Nanobody variants against the ribosomal protein mL62

The target is large ribosomal subunit protein mL62 from Eucestoda (tapeworms), possibly a single domain of it.

Target sequence: EIEISYSNSSGPGGQHVNKAKTKVEIRFHVASASWIPDLLKPVILEKEANRISKDGFLIMQSDKTRQQLLNQADCLERLRRMVRTYLAQINKPEPPADTVERHQKA

Starting nanobody (VHH, 113 residues): DVQLVESGGGLVQPGGSLRLSCAASESIFRNNPMAWYRQGPGEQRELVAVISLSGTTVYADSVKGRFTISRDNAKNMVYLLMSNLRPEDTAVYYCNRNDDGPWGQGTQVTVSS

Backbone model:
Amino acid sequence: EIEISYSNSSGPGGQHVNKAKTKVEIRFHVASASWIPDLLKPVILEKEANRISKDGFLIMQSDKTRQQLLNQADCLERLRRMVRTYLAQINKPEPPADTVERHQKA
Amino acid sequence: DVQLVESGGGLVQPGGSLRLSCAASESIFRNNPMAWYRQGPGEQRELVAVISLSGTTVYADSVKGRFTISRDNAKNMVYLLMSNLRPEDTAVYYCNRNDDGPWGQGTQVTVSS
Repeated sequence: EIEISYSNSSGPGGQHVNKAKTKVEIRFHVASASWIPDLLKPVILEKEANRISKDGFLIMQSDKTRQQLLNQADCLERLRRMVRTYLAQINKPEPPADTVERHQKA
Repeated sequence: DVQLVESGGGLVQPGGSLRLSCAASESIFRNNPMAWYRQGPGEQRELVAVISLSGTTVYADSVKGRFTISRDNAKNMVYLLMSNLRPEDTAVYYCNRNDDGPWGQGTQVTVSS
């Protein structure tokens, strides 16, 4: 389950920013997410360790704009791209020729 | 050169449907989310729908379930399919990558009541 929360953007102006809840955070527990293929979970836990909490929650935030809906779309886009990237890595057969060519051309 | 051209608006009865189109210059469209905004008479411009580069969509509560945003990345086009239109949907509709300018001329949607 993906949890979506809203908060105030950090920045100058302090307490006036509290009324514009434009920062969006999404979070989910990686190991228990039923919508993530089980074979992908270790990859996410390893590759995204720096944004996974000690309790196993992956956290993404966006405050790129002053529009809550744009920031929510940004978070969801990043999540979708992350999953697609790691799925492609798992499903892609090893390309030994490409690895050797890169080493030779260095 | 930044260009946005909205079209497809018109006069429609309540419960009707319209499909809006937006042609965006590559500089606005490429690698950006796209959105539809609307501005009713005497009102502030409000965001109604967002579509990410890969097709993830987010909607304002007022239009959720009635409006559908889509994009064609090969043609730099954004669309808004509006269904079950209501008089309160009457507005000039604009597309943009964010809420900063520049803005196009917009396209007028009028739902007669």

The site comprises a target loop (T65, R66, Q67) and the helical stretch from L69 to R84. In the starting design, framework residue L47 and CDR2 lie against this stretch, while CDR3 meets the loop. Numbering is sequential along each chain rather than by an antibody scheme. All residues cited from 65 to 84 are the target's, and the rest are the binder's. Structures and effects on binding are computed, and none has been tested experimentally.

1. D99G removes a CDR3 side chain that packs against target R66 and Q67 and forms a salt bridge with R66. The change is predicted to be strongly deleterious, and the starting design remains the running best. No reliable binding pose emerges, probably because glycine gives up both the charge pairing and the packing.

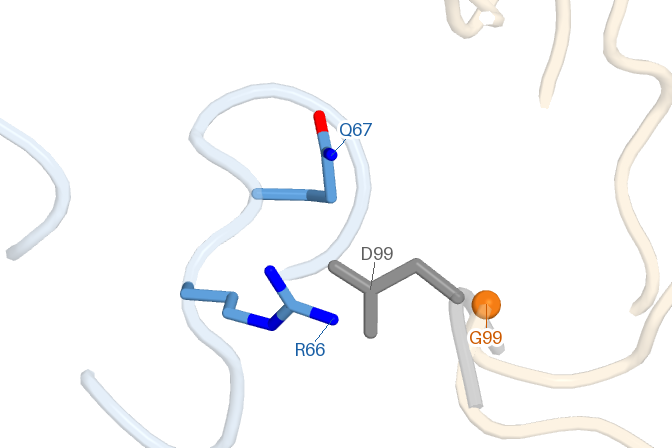
D99G overlaid on the earlier pose near target R66 and Q67, with the old side chain gray, the new orange and target residues blue. Dashes in these pictures mark polar contacts in a single prediction; the text goes by what most predictions agree on, which may be fewer bonds.

2. L53P replaces a CDR2 leucine that only grazes target E77 and R81. It is predicted to be beneficial and becomes the running best. P53 packs against E77, and binder P33 gains contact with target L70. The rigid ring may hold CDR2 in a shape that suits the helix.

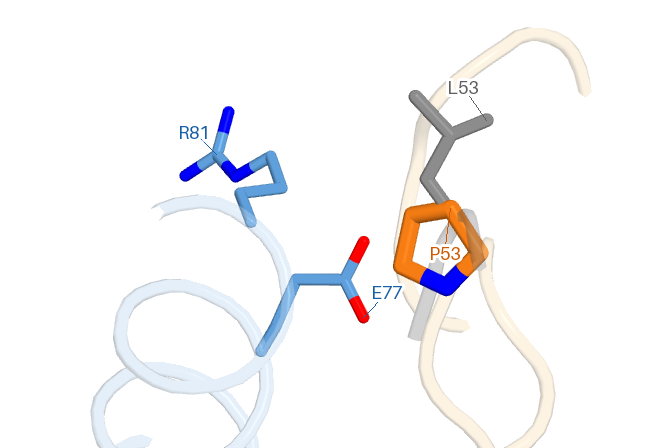
L53P beside target E77 and R81.

3. P33F+S52R+G55L alters CDR1 P33, which rests on target L70, S52, which hydrogen-bonds to E77, and G55, which brushes R80. The combination is predicted to be very harmful and is dropped. The complex cannot be modeled with confidence. Crowding is plausible, since each residue grows, but no single change can be blamed.

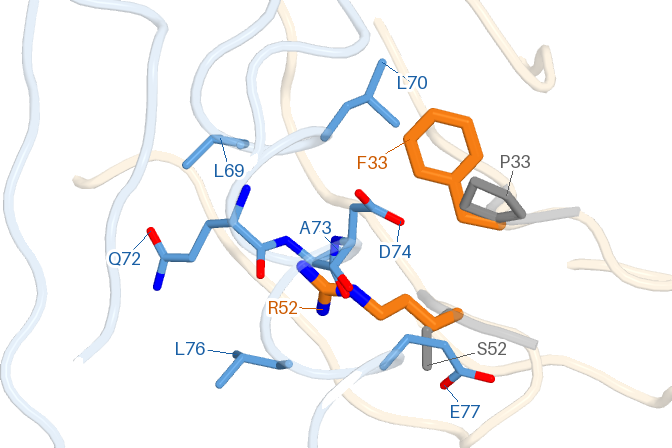
S52R and P33F overlaid on the earlier pose, with target L70, A73, D74 and E77.

4. P53S exchanges the proline lying against target E77 for a small polar residue. A strongly deleterious effect is predicted, so proline stays. Serine hardly reaches E77, and the loss of nonpolar packing and backbone restraint may both contribute.

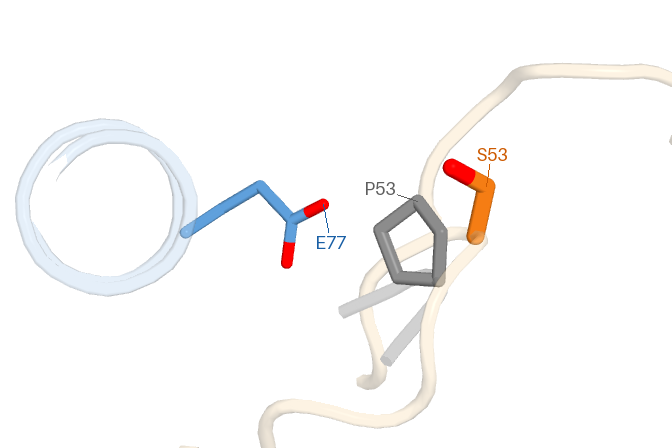
P53S beside target E77.

5. V58D+Y59M changes a CDR2 valine packed against target L69, Q72 and A73, along with a tyrosine at the fringe of L69. This pair is predicted to be highly harmful and is not kept. No dependable pose is found. Burying a carboxylate on a largely nonpolar patch is the likelier cause, though it is not tested alone.

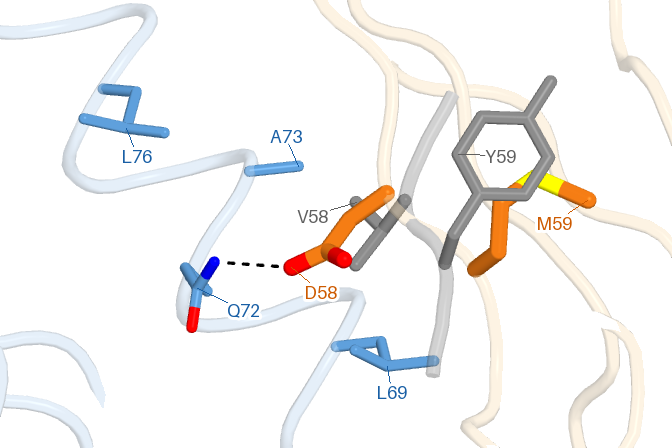
V58D and Y59M with target L69, Q72, A73 and L76.

6. S52K+P53R+G55D puts charges at two positions that contact target E77 and one that skims R80. The variant is predicted to be severely deleterious and is set aside. Although the charges look complementary on paper, no credible pose results. The long side chains may not fit so close to the helix.

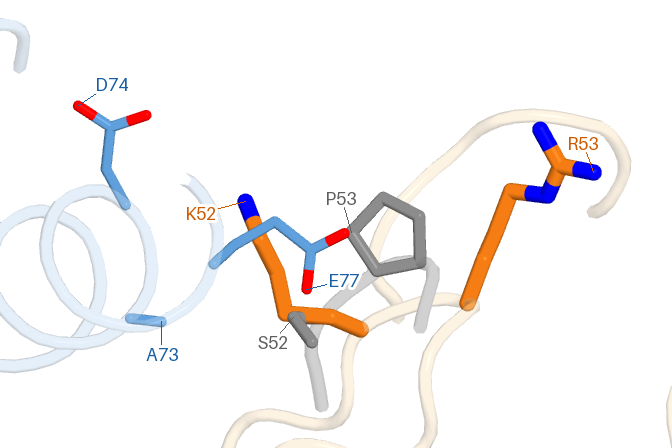
S52K and P53R with target A73, D74 and E77.

7. S54M+R97K+D99W replaces S54, hydrogen-bonded to target E77 and R80, R97, marginally in contact with L70, and D99, which pairs with R66 and packs on Q67. Together they are predicted to be very harmful, and the running best stands. The pose becomes uncertain, perhaps because polar contacts are surrendered at both ends of the site.

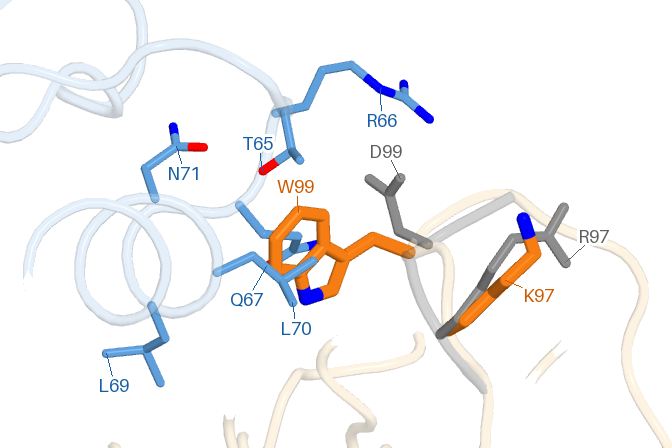
D99W and R97K overlaid on the earlier pose, with target R66, Q67 and L70.

8. S54A+D100N removes the hydroxyl that bonds to target E77 and neutralizes a CDR3 aspartate that now only brushes R66. These modest substitutions are predicted to be strongly deleterious and are discarded. The model settles on no trustworthy pose. The missing hydroxyl is a reasonable suspect, but the lost charge may also matter.

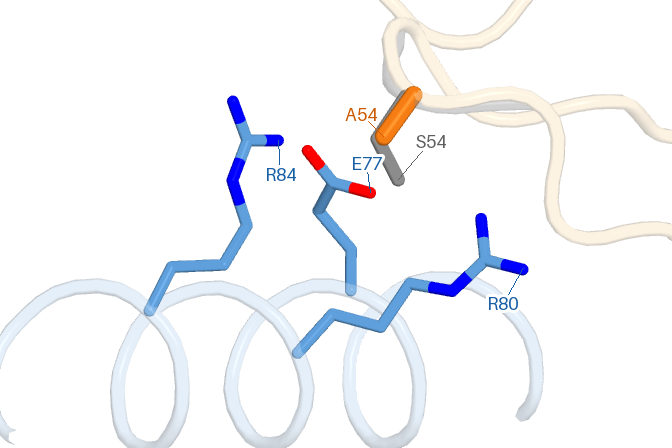
S54A overlaid on the earlier pose, with target E77, R80 and R84.

9. T56I+Y59I changes a CDR2 threonine that packs against target L76 and hydrogen-bonds to R80, plus the tyrosine bordering L69. The pair is predicted to be helpful, and both changes join L53P in the running best. I56 gives up the hydrogen bond but packs against L76 and R80, while I59 remains peripheral. Better nonpolar packing at 56 may explain the gain, although the changes are not separated.

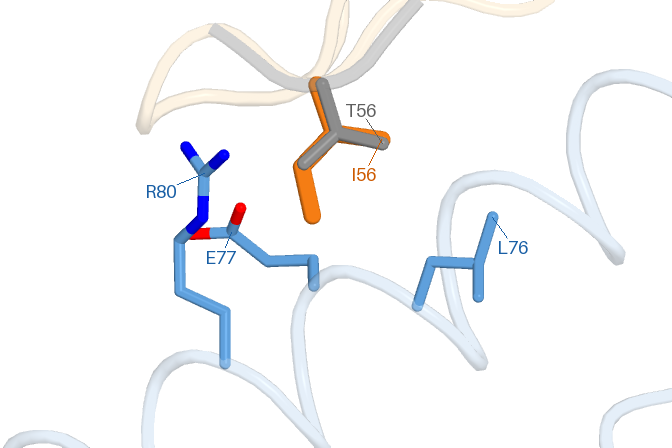
T56I with target L76, E77 and R80.

10. P53I+D99E replaces the proline on target E77 and lengthens the aspartate, which in the running best packs against Q67 and hydrogen-bonds to it. The net effect is predicted to be neutral, and neither is adopted. I53 makes only glancing contact with E77 and R81, whereas E99 packs against R66 and Q67 and bonds to the R66 backbone. A loss at one position could be masking a gain at the other.

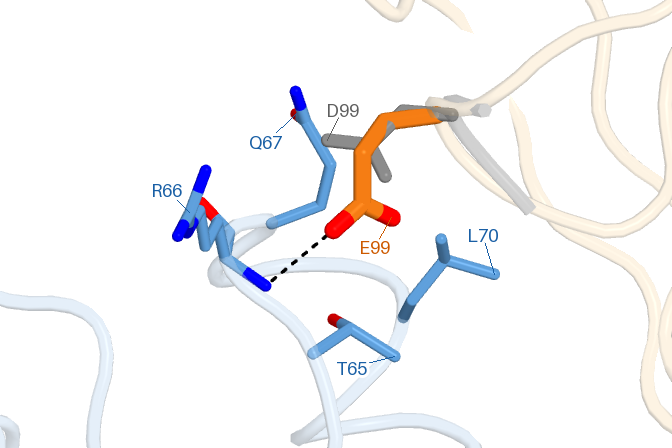
D99E with target T65, R66, Q67 and L70.

11. S52P+P53Y+N98R alters the serine and proline that contact target E77, and a CDR3 asparagine just touching L70. The set is predicted to be highly deleterious and is rejected. No convincing pose remains. Proline at 52 cannot supply the serine's hydrogen bond, and the two bulkier residues may add strain.

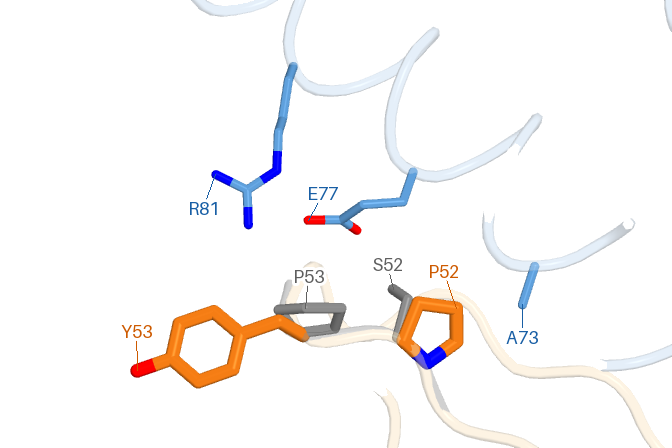
S52P and P53Y overlaid on the earlier pose, with target A73, E77 and R81.

12. S52H changes only the serine that packs against and hydrogen-bonds to target E77. Histidine is predicted to be very harmful here, so serine is retained. H52 still touches E77, but without the hydrogen bond. Binder P33 also loses L70, P53 loses E77, and the S54 backbone no longer bonds to E77, suggesting that the larger ring pushes the loops off the helix.

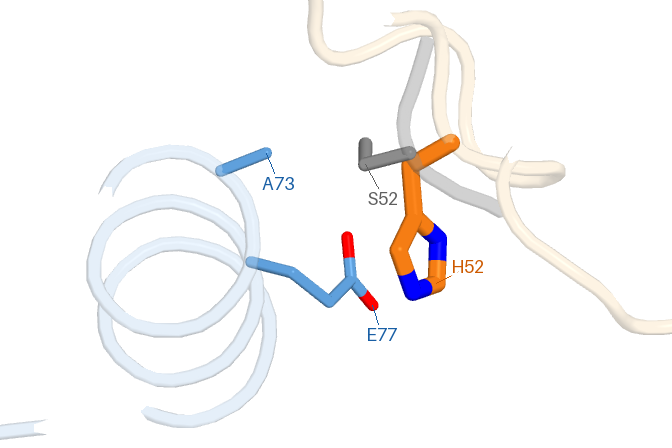
S52H with target A73 and E77.

13. S54P replaces a serine that now bonds to target E77 and R80 through both side chain and backbone. The change is predicted to be severely deleterious and is not carried forward. The binder has no well-defined pose. Proline lacks both a hydroxyl and a backbone NH, which probably dismantles this network.

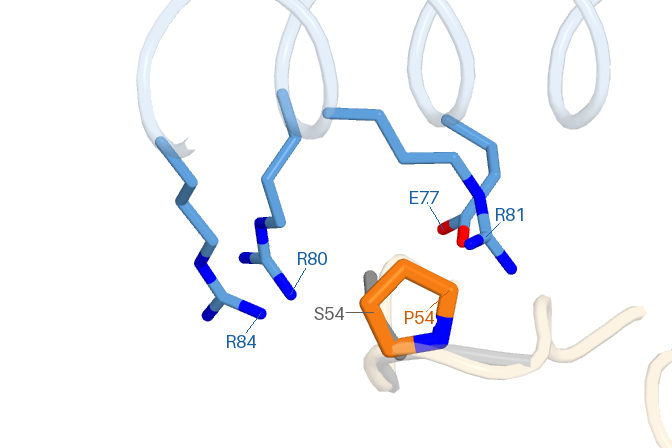
S54P overlaid on the earlier pose, with target E77, R80, R81 and R84.

14. G55D+I56E introduces acids at the glycine bordering target R80 and the isoleucine packed against L76 and R80. A very harmful effect is predicted, leaving the running best unchanged. Despite the nearby arginine, no reliable pose is obtained. Repulsion from target E77 and poorer packing on L76 are possible reasons.

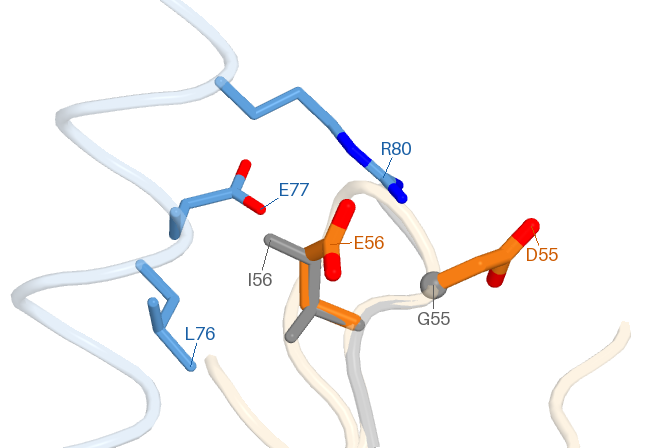
I56E and G55D overlaid on the earlier pose, with target L76, E77 and R80.

15. V50I adds one carbon to a CDR2 valine seated against target L69, L70 and A73. Even this small step is predicted to be strongly deleterious, and valine stays. The pose is no longer confidently defined, which suggests that this central contact has little spare room.

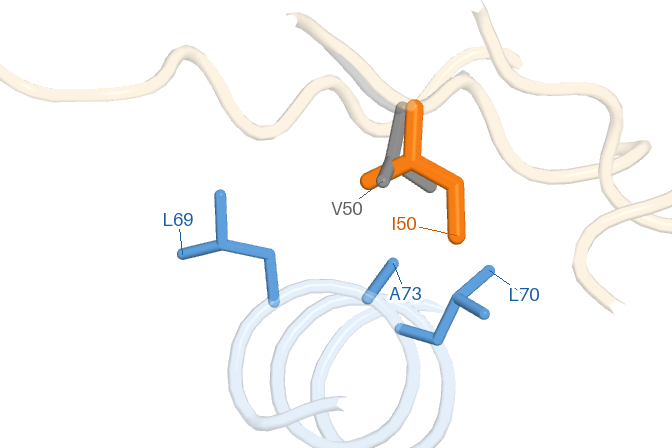
V50I overlaid on the earlier pose, with target L69, L70 and A73.

16. P33H+S54T+D99E changes the proline on target L70, the serine bonded to E77 and R80, and the aspartate bonded to Q67. The trio is predicted to be beneficial and enters the running best. H33 packs against A73, D74 and E77 and hydrogen-bonds to D74, while T54 keeps bonds to E77 and R80. E99 packs along T65 to Q67, bonds to the R66 backbone and forms a salt bridge with R66, which binder D100 also regains. The wider polar network probably helps, but the credit cannot be divided.

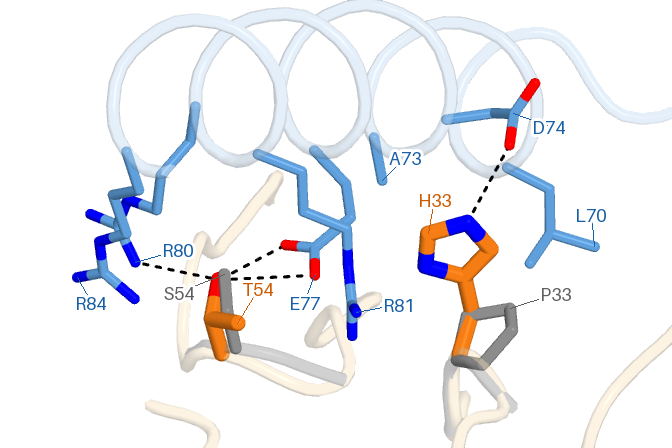
S54T and P33H with target A73, D74, E77 and R80.

17. V50L+P53F enlarges the valine against target L69, L70 and A73 and the proline against E77. The variant is predicted to be highly harmful and is dropped. It yields no dependable pose. As with V50I, crowding at 50 is plausible, though F53 may contribute.

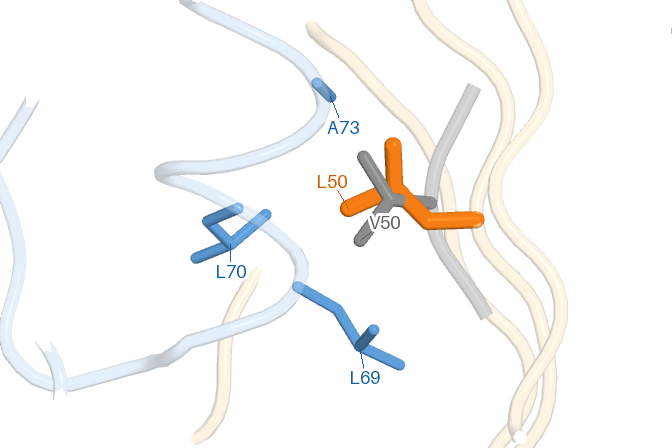
V50L with target L69, L70 and A73.

18. G55A+R97Q alters two residues in slight contact with target R80 and L70, respectively. The pair is predicted to be harmless but offers no clear gain, so it is not adopted. A55 makes no consistent target contact and Q97 only skims L70, in keeping with peripheral roles.

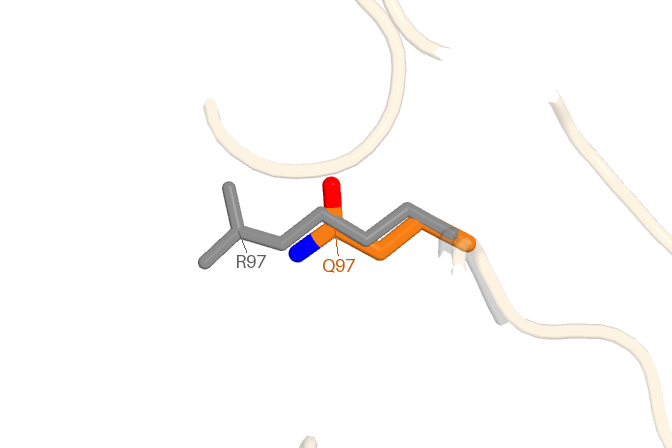
R97Q, with no target residue close enough to be drawn.

19. V58I extends the valine packed against target L69, Q72 and A73. This is predicted to be neutral, and the running best keeps valine. Isoleucine contacts the same residues, so position 58 seems to have room that position 50 lacks.

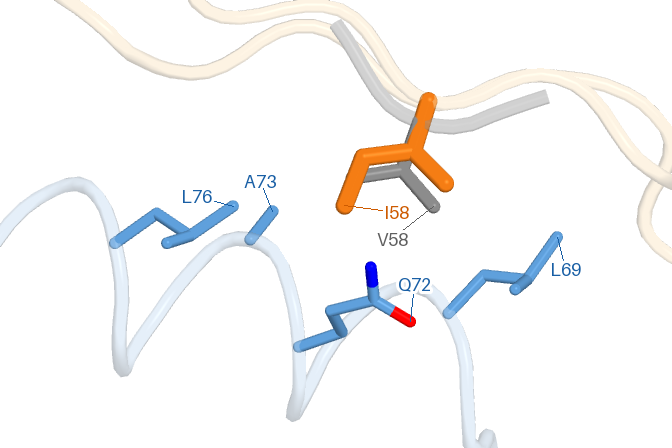
V58I with target L69, Q72, A73 and L76.

The best design overall is variant 16, carrying P33H+L53P+S54T+T56I+Y59I+D99E. It is predicted to bind far better than the starting design, with a confidently modeled interface.

Final sequence: DVQLVESGGGLVQPGGSLRLSCAASESIFRNNHMAWYRQGPGEQRELVAVISPTGITVIADSVKGRFTISRDNAKNMVYLLMSNLRPEDTAVYYCNRNEDGPWGQGTQVTVSS

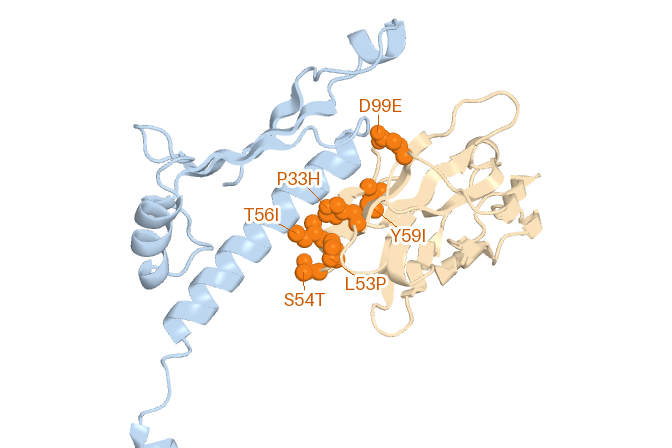
The final complex, with the target pale blue, the binder pale orange and side chains that differ from the start as orange spheres.

The predictions favor a closely fitted nonpolar surface against target L69, L70, A73 and L76. Binder L47, which is never varied, and V50 form its center, with valine or isoleucine at 58 and isoleucine at 56. Around target E77 and R80, they favor small hydroxyl-bearing residues, serine at 52 and threonine or serine at 54, with proline between them. Histidine at 33 reaches target D74, and acidic residues at 99 and 100 pair with R66. Support for H33, T54, I56, I59 and E99 comes only from combined changes.

The predictions argue against extra bulk at 50 or 52, serine at 53, proline at 54 and glycine at 99. Less directly, they disfavor acids at 55, 56 or 58 and long basic side chains at 52 or 53. On this target, fit and preserved hydrogen bonds appear to count for more than simply placing an opposite charge nearby.